A helical minibinder against a STAS/SEC14 domain protein

The target was a STAS/SEC14 domain-containing protein from Sphingomonadaceae, possibly one domain of a longer chain.

Target sequence: MDACFDIAPDPPRRLMRVCLSGFFESEDVRAFAAQYRERLQDLGGAGHLTLVDIRTMKIQAQEIVAAFSGFMAAPDVRSRKLAFVCASTLARLQAQRLTDREEVRFFDDAASAEAWLTA

Starting binder, 63 residues: NPPTKRERAIFESDLRNAKAEMRGLEAALDAAQKSGDAGRADEIEKILEAHYFLVGFALEFMQ

Structure prediction before any mutation:
């Protein structure tokens, strides 16, 4: 049950591309959060765009969802727009519990997500 | 707004896939309990609880 994450900044578009996979433990969330903050410096800080591909992410334990939610609520990492790419109803429902922000959208594919983010 | 016929069909497929994943997790829980790996068993139980919650929530939402 292995967590995997990839964080790829795109400075010209001020876009953070994230892919999350597998099952996360608390330590994995902390490692992700630390790396996200480090790579965010390449984009000039918060107010950027974020795409999170969760198509291969498993359903997480509630404490892990809470940890991600707490991280996403931090002002220093707040995206101006946040797009999720997901393939299943349950994954979408779990991800919707992460935030109640207005500028969050869900998409079936990355191209649609990037189009909305850069519009 | 109630789900469309297409949305309901997608949900039914997702539900079947989720039930299959839950059966796999239940088998992994049994194996962890038999091997005495209490930490893994506890982790899997929490993941299963999240599945049960989401399935119940989704079924109510799709009424």
């Amino acid at each position: 049950m292995d967590a995997c994450f990839d964080i790829a900044p795109d400075p010209p578009r001020r876009l953070m591309r994230v892919c999350l996979s597998g099952f996360f433990e608390s330590e994995d969330v902390r490692a992700f959060a630390a790396q996200y903050r480090e790579r965010l410096q390449d984009l000039g800080g918060a107010g950027h765009l974020t795409l999170v591909d969760i198509r291969t992410m498993k359903i997480q334990a509630q404490e892990i969802v809470a940890a991600f939610s707490g991280f996403m609520a931090a002002p220093d990492v707040r995206s101006r727009k946040l797009a999720f790419v997901c393939a299943s109803t349950l994954a979408r429902l779990q991800a919707q519990r992460l935030t109640d922000r207005e500028e969050v959208r869900f998409f079936d594919d990355a191209a649609s997500a990037e189009a909305w983010l850069t519009a | 707004n109630p789900p469309t016929k297409r949305e309901r069909a997608i949900f039914e497929s997702d539900l079947r896939n989720a039930k299959a994943e839950m059966r796999g997790l239940e088998a992994a829980l049994d194996a962890a309990q038999k091997s005495g790996d209490a930490g893994r068993a506890d982790e899997i139980e929490k993941i299963l609880e999240a599945h049960y919650f989401l399935v119940g929530f989704a079924l109510e939402f799709m009424q």

The target's site combined hydrophobic side chains (Phe23 and Ile59 in loops, Leu90 and Leu93 in a helix) with polar Ser88 and Thr89 and charged Glu25, Lys58, Glu63 and Arg97. The binder faced it with two helices. All structures and binding outcomes here were computed, not measured. Each mutant carried one or two swaps in the binder and was compared with its parent, the running best.

Mutant 1. When it came to L25P/R40V, predicted binding got worse. Binder Leu25 had only grazed target Phe23, as had binder Arg40 target Met1, and the mutant could not be placed reliably. Proline may have disturbed the first helix, but the swaps were not separated.

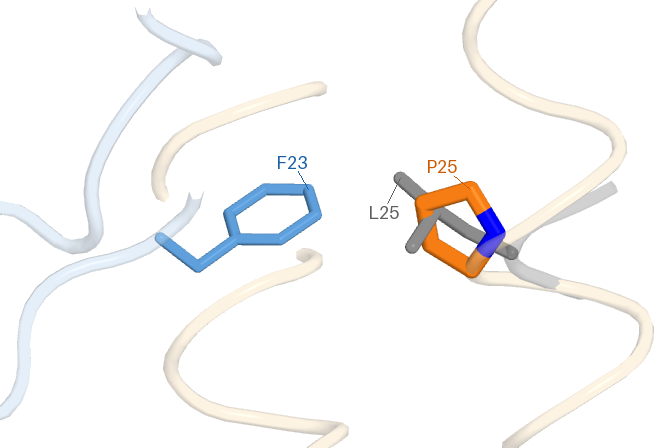
L25P laid onto the earlier pose near target Phe23, with the old side chain gray, the new one orange and target residues blue. Each close-up shows one of several predicted models, with close polar atoms joined by dashes; the text follows the consensus of the predictions, so the two can differ.

Mutant 2. Predicted affinity after L25R stood below that of the running best. No dependable binding arrangement emerged. Although leucine had hardly reached target Phe23, a charged group may be unwelcome beside that ring.

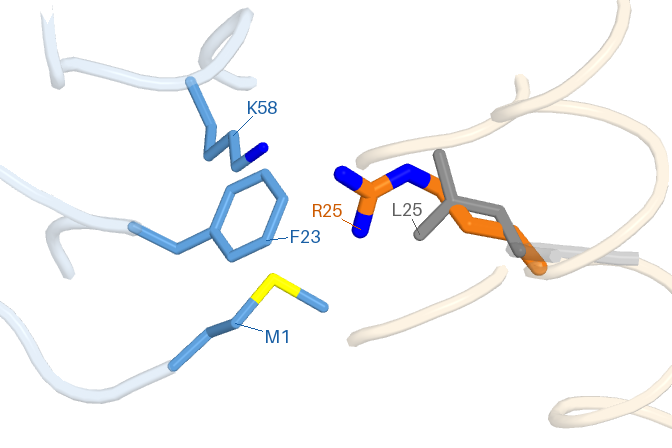
L25R with target Met1, Phe23 and Lys58.

Mutant 3. Due to E21K, the modelled interaction was severely undermined. Glu21, on the binder's first helix, had formed a salt bridge with target Lys58. The mutant's position was uncertain, but repulsion between the lysines is a plausible cause.

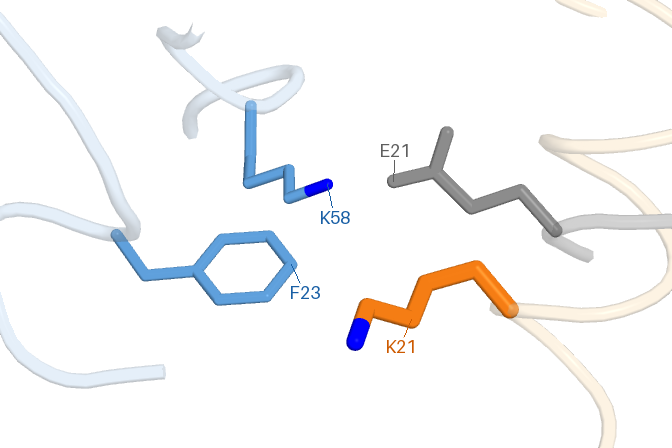
E21K with target Phe23 and Lys58.

Mutant 4. With F11Q, the binder was predicted to hold the target far more loosely. Its first-helix Phe11 had rested against target Thr89, and glutamine gave no convincing complex, suggesting that the broad aromatic face mattered.

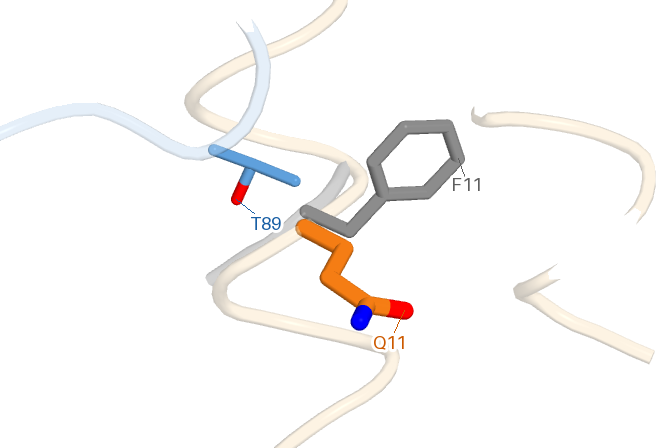
F11Q laid onto the earlier pose beside target Thr89.

Mutant 5. As for F53Y, predicted binding stayed where it was. Either ring, projecting from the binder's second helix, lay against target Arg97, so the hydroxyl apparently added nothing. The swap was not kept.

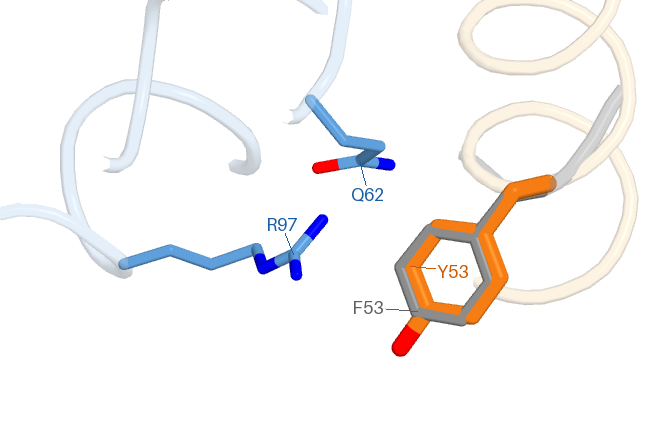
F53Y with target Gln62 and Arg97.

Mutant 6. Computed affinity after E43R stood above that of the running best. On the second helix, binder Glu43 had touched target Met1 and Glu25, bringing two negative charges together. Arginine stayed against Glu25 and formed a salt bridge with it, probably turning repulsion into attraction. The swap was carried forward.

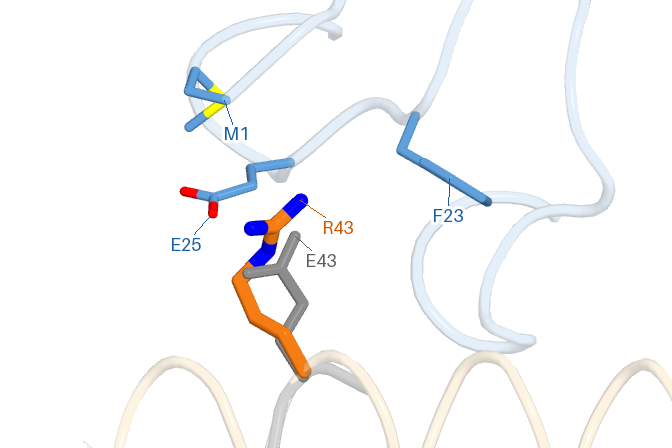
E43R with target Met1, Phe23 and Glu25.

Mutant 7. Through F57E, the predicted interaction was reinforced, and the swap was kept. Binder Phe57, on the second helix, had packed against target Leu93, whereas glutamate only brushed target Leu93 and Arg97. These contacts do not explain the gain, though a loose attraction to the arginine is conceivable.

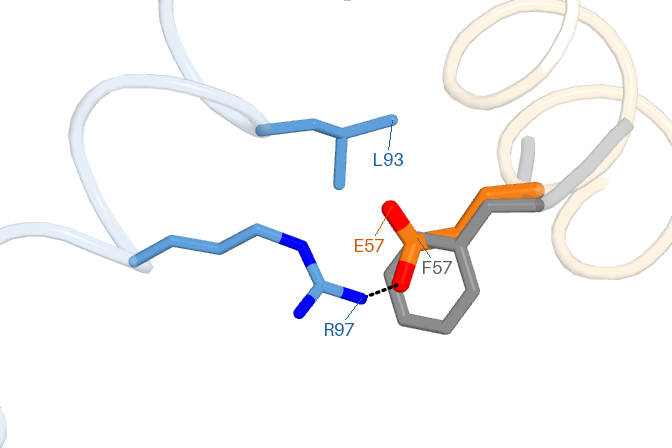
F57E with target Leu93 and Arg97.

Mutant 8. Carrying D14E/L54F, the binder was expected to bind far more loosely. Binder Glu14 preserved aspartate's hydrogen bonds to target Thr89. Binder Leu54 had nestled among target Ile59, Leu90, Leu93 and Gln94; phenylalanine lost the first two and reached target Arg97, while binder Val55 met Leu90. The ring may have fitted poorly, though the longer acid could also have contributed.

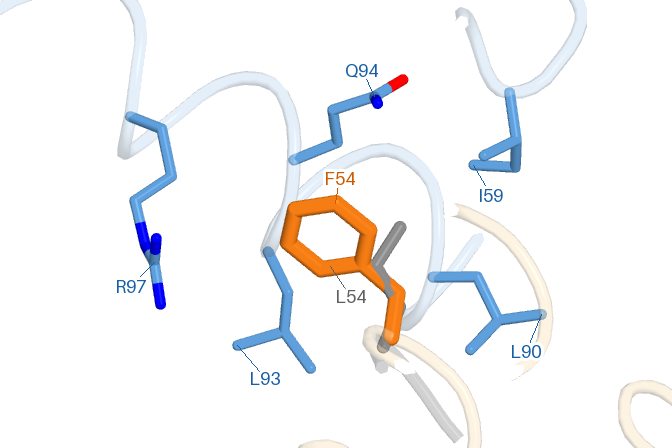
L54F with target Ile59, Leu90, Leu93, Gln94 and Arg97.

Mutant 9. When it came to D30E, predicted binding did not move. Neither acid at this first-helix position made lasting contact with the target, and aspartate was retained.

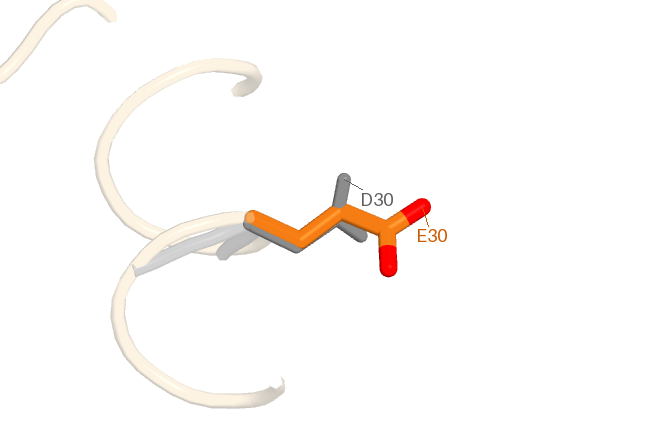
D30E, with no target residue near enough to draw.

Mutant 10. Predicted affinity after E21T stood level with that of the running best. Threonine gave up the salt bridge to target Lys58 and made no steady contact instead. The bridge thus seemed dispensable, suggesting that E21K had suffered from its added positive charge. Glutamate stayed.

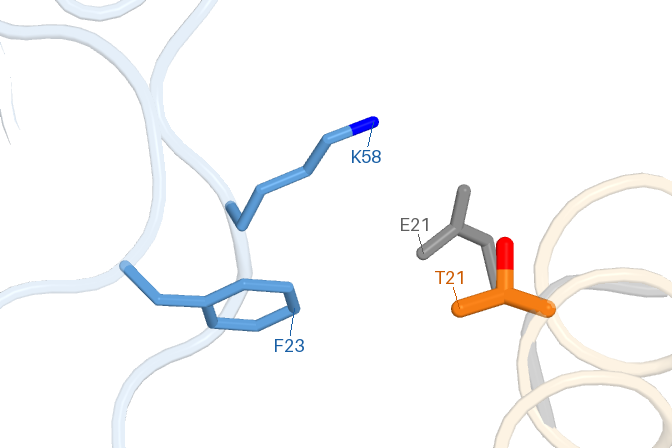
E21T with target Phe23 and Lys58.

Mutant 11. Due to F11Y/A58L, the modelled interaction was greatly reinforced, and both swaps were carried forward. Binder Tyr11 lay on target Thr89 as phenylalanine had. On the second helix, binder Ala58 had scarcely reached target Thr89, Leu90 and Leu93; leucine packed against the first two, and binder Phe61 now met target Leu93. Filling a gap is a likely explanation, but neither swap was tested alone.

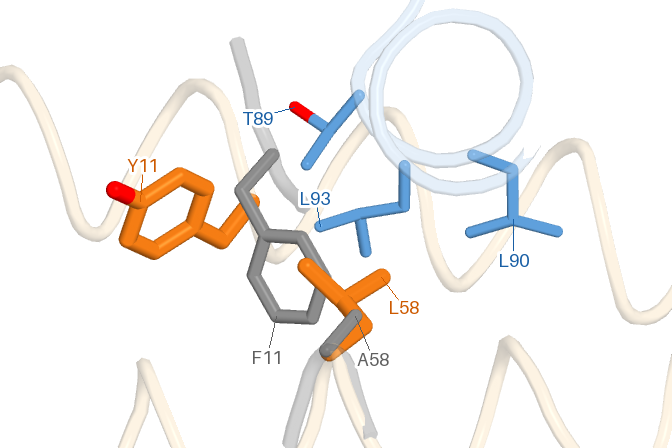
F11Y/A58L with target Thr89, Leu90 and Leu93.

Mutant 12. With L54R, the predicted hold on the target was far looser. Leucine had contacted target Ile59, Leu90, Leu93 and Gln94, and arginine yielded no reliable complex. Burying a long, charged side chain in that largely hydrophobic patch was probably too costly.

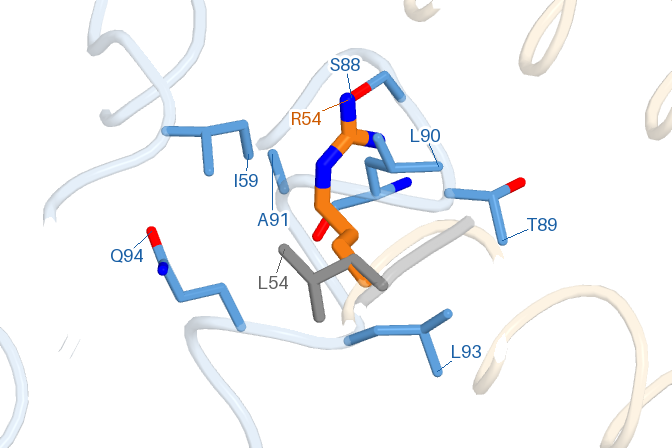
L54R laid onto the earlier pose among target residues including Ile59, Leu90, Leu93 and Gln94.

Mutant 13. As for D14S, predicted binding got worse. Binder Asp14, on the first helix, had touched target Thr89 and hydrogen-bonded to both its backbone and its side chain. Serine kept only the side-chain bond, and binder Leu58 also lost contact with that threonine. A carboxylate seemed better able to secure this end of the target helix.

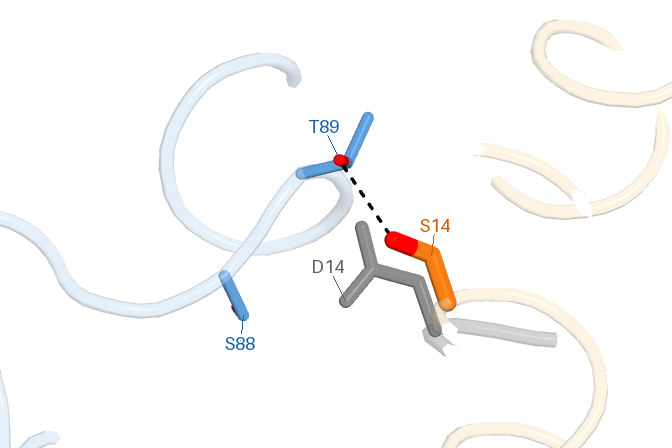
D14S with target Ser88 and Thr89.

Mutant 14. Computed affinity after F53Q matched that of the running best. Glutamine only skimmed target Arg97, where phenylalanine had packed, so the ring's contact appeared to contribute little. The swap was not kept.

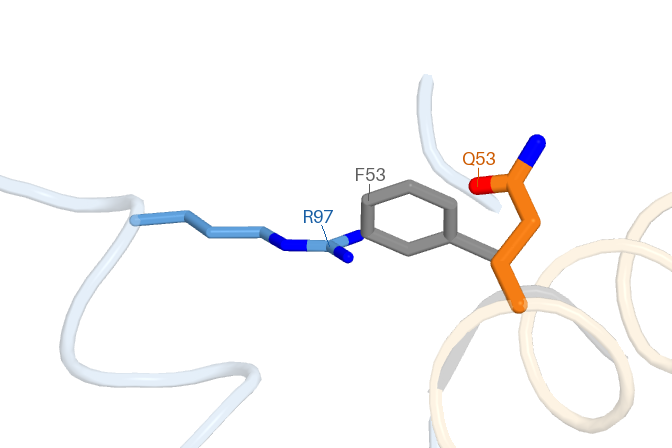
F53Q with target Arg97.

Mutant 15. Through F53L/L58R, the predicted interaction was severely undermined. Binder Leu53 lost touch with target Arg97, and binder Arg58 held target Thr89 but not Leu90. Binder Leu54 and Phe61 also parted from target Leu90 and Leu93, respectively. Since position 53 had tolerated other changes, arginine disrupting the hydrophobic cluster was the likelier, though unproven, cause.

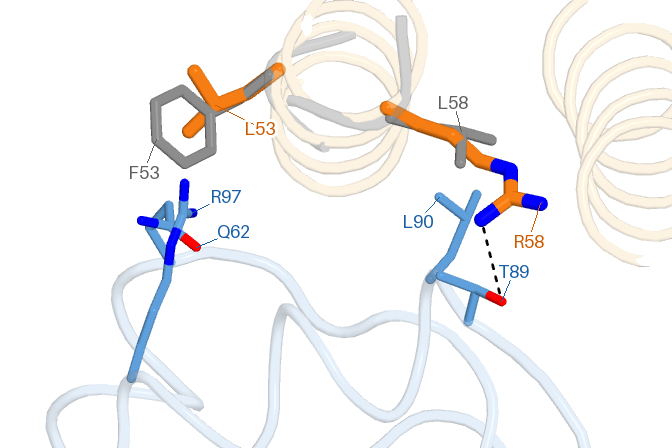
F53L/L58R with target Gln62, Thr89, Leu90 and Arg97.

Mutant 16. With F61L, the binder was predicted to bind more tightly, and the swap was kept. Both side chains, near the end of the second helix, lay against target Leu93. Leucine may have fitted more comfortably, but the contacts showed no difference.

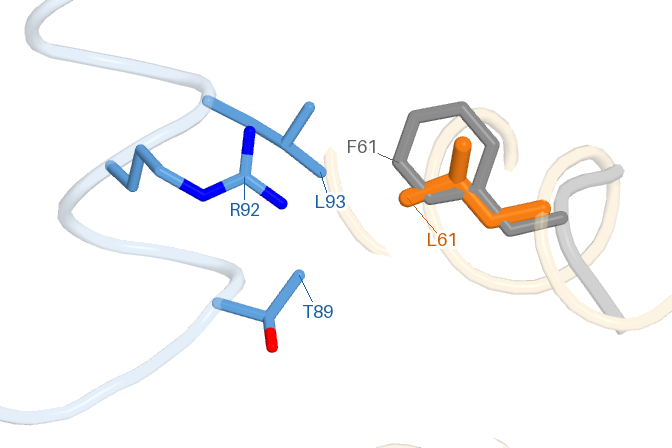
F61L with target Thr89, Arg92 and Leu93.

Mutant 17. When it came to L58K/L61A, predicted binding got much worse. Binder Lys58 still reached target Thr89 and Leu90 but brought a charge beside them, while binder Ala61 fell short of target Leu93. Either change, or both, could account for the loss.

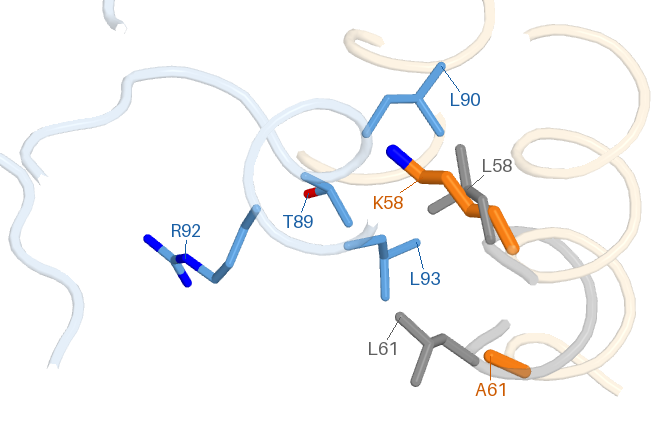
L58K/L61A with target Thr89, Leu90, Arg92 and Leu93.

Mutant 18. Predicted affinity after I47R/H51Y stood level with that of the running best. On the second helix, binder Arg47 kept isoleucine's contact with target Phe23, lost target Ala61 and formed a salt bridge with target Glu25. Binder Tyr51 kept histidine's contact with target Ile59, hydrogen-bonded to its backbone and reached target Phe23 and Leu90. Binder Glu21 and Leu25 gained packing, while binder Ala18 lost target Leu90. The added contacts brought no net benefit, and neither swap was kept.

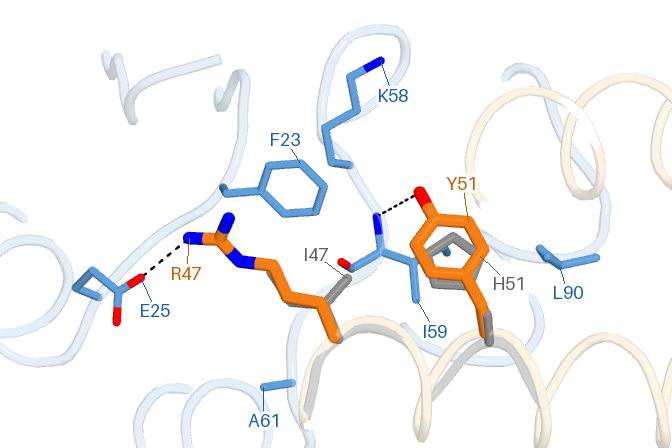
I47R/H51Y with target Phe23, Glu25, Lys58, Ile59, Ala61 and Leu90.

The best design overall was mutant 16, which carried F11Y/E43R/F57E/A58L/F61L. It was predicted to bind far better than the start, with a confidently modelled interface.

Final sequence: NPPTKRERAIYESDLRNAKAEMRGLEAALDAAQKSGDAGRADRIEKILEAHYFLVGELLELMQ

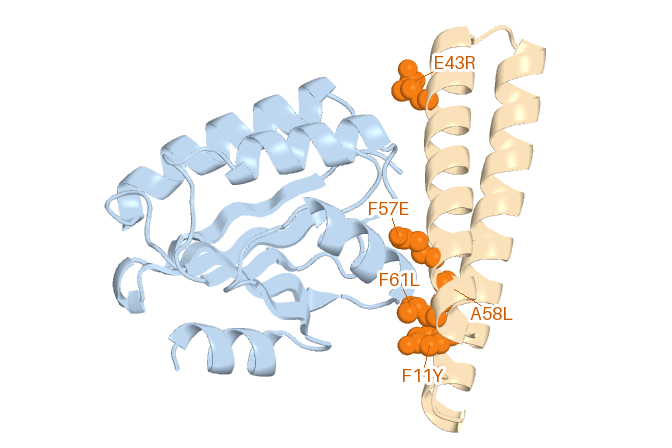
The final complex, with the target pale blue, the binder pale orange and side chains that differ from the start as orange spheres.

The predictions favored a binder that covered the target's Ile59, Leu90 and Leu93 patch with leucines at positions 54, 58 and 61. At target Thr89 they favored an aromatic ring at binder position 11 and a hydrogen-bonding aspartate at 14, and opposite target Glu25, an arginine at 43. Glutamate was preferred to phenylalanine at 57, for unclear reasons. Binder Lys46 paired with target Glu63 but was never varied, while binder positions 30, 47, 51 and 53 accepted some changes without gain.

On the binder, the predictions argued against positive charge at 21, 25 and 54, and against glutamine at 11 or serine at 14. Paired swaps also cast doubt on proline at 25, a bulky ring at 54, positive charge at 58 and alanine at 61.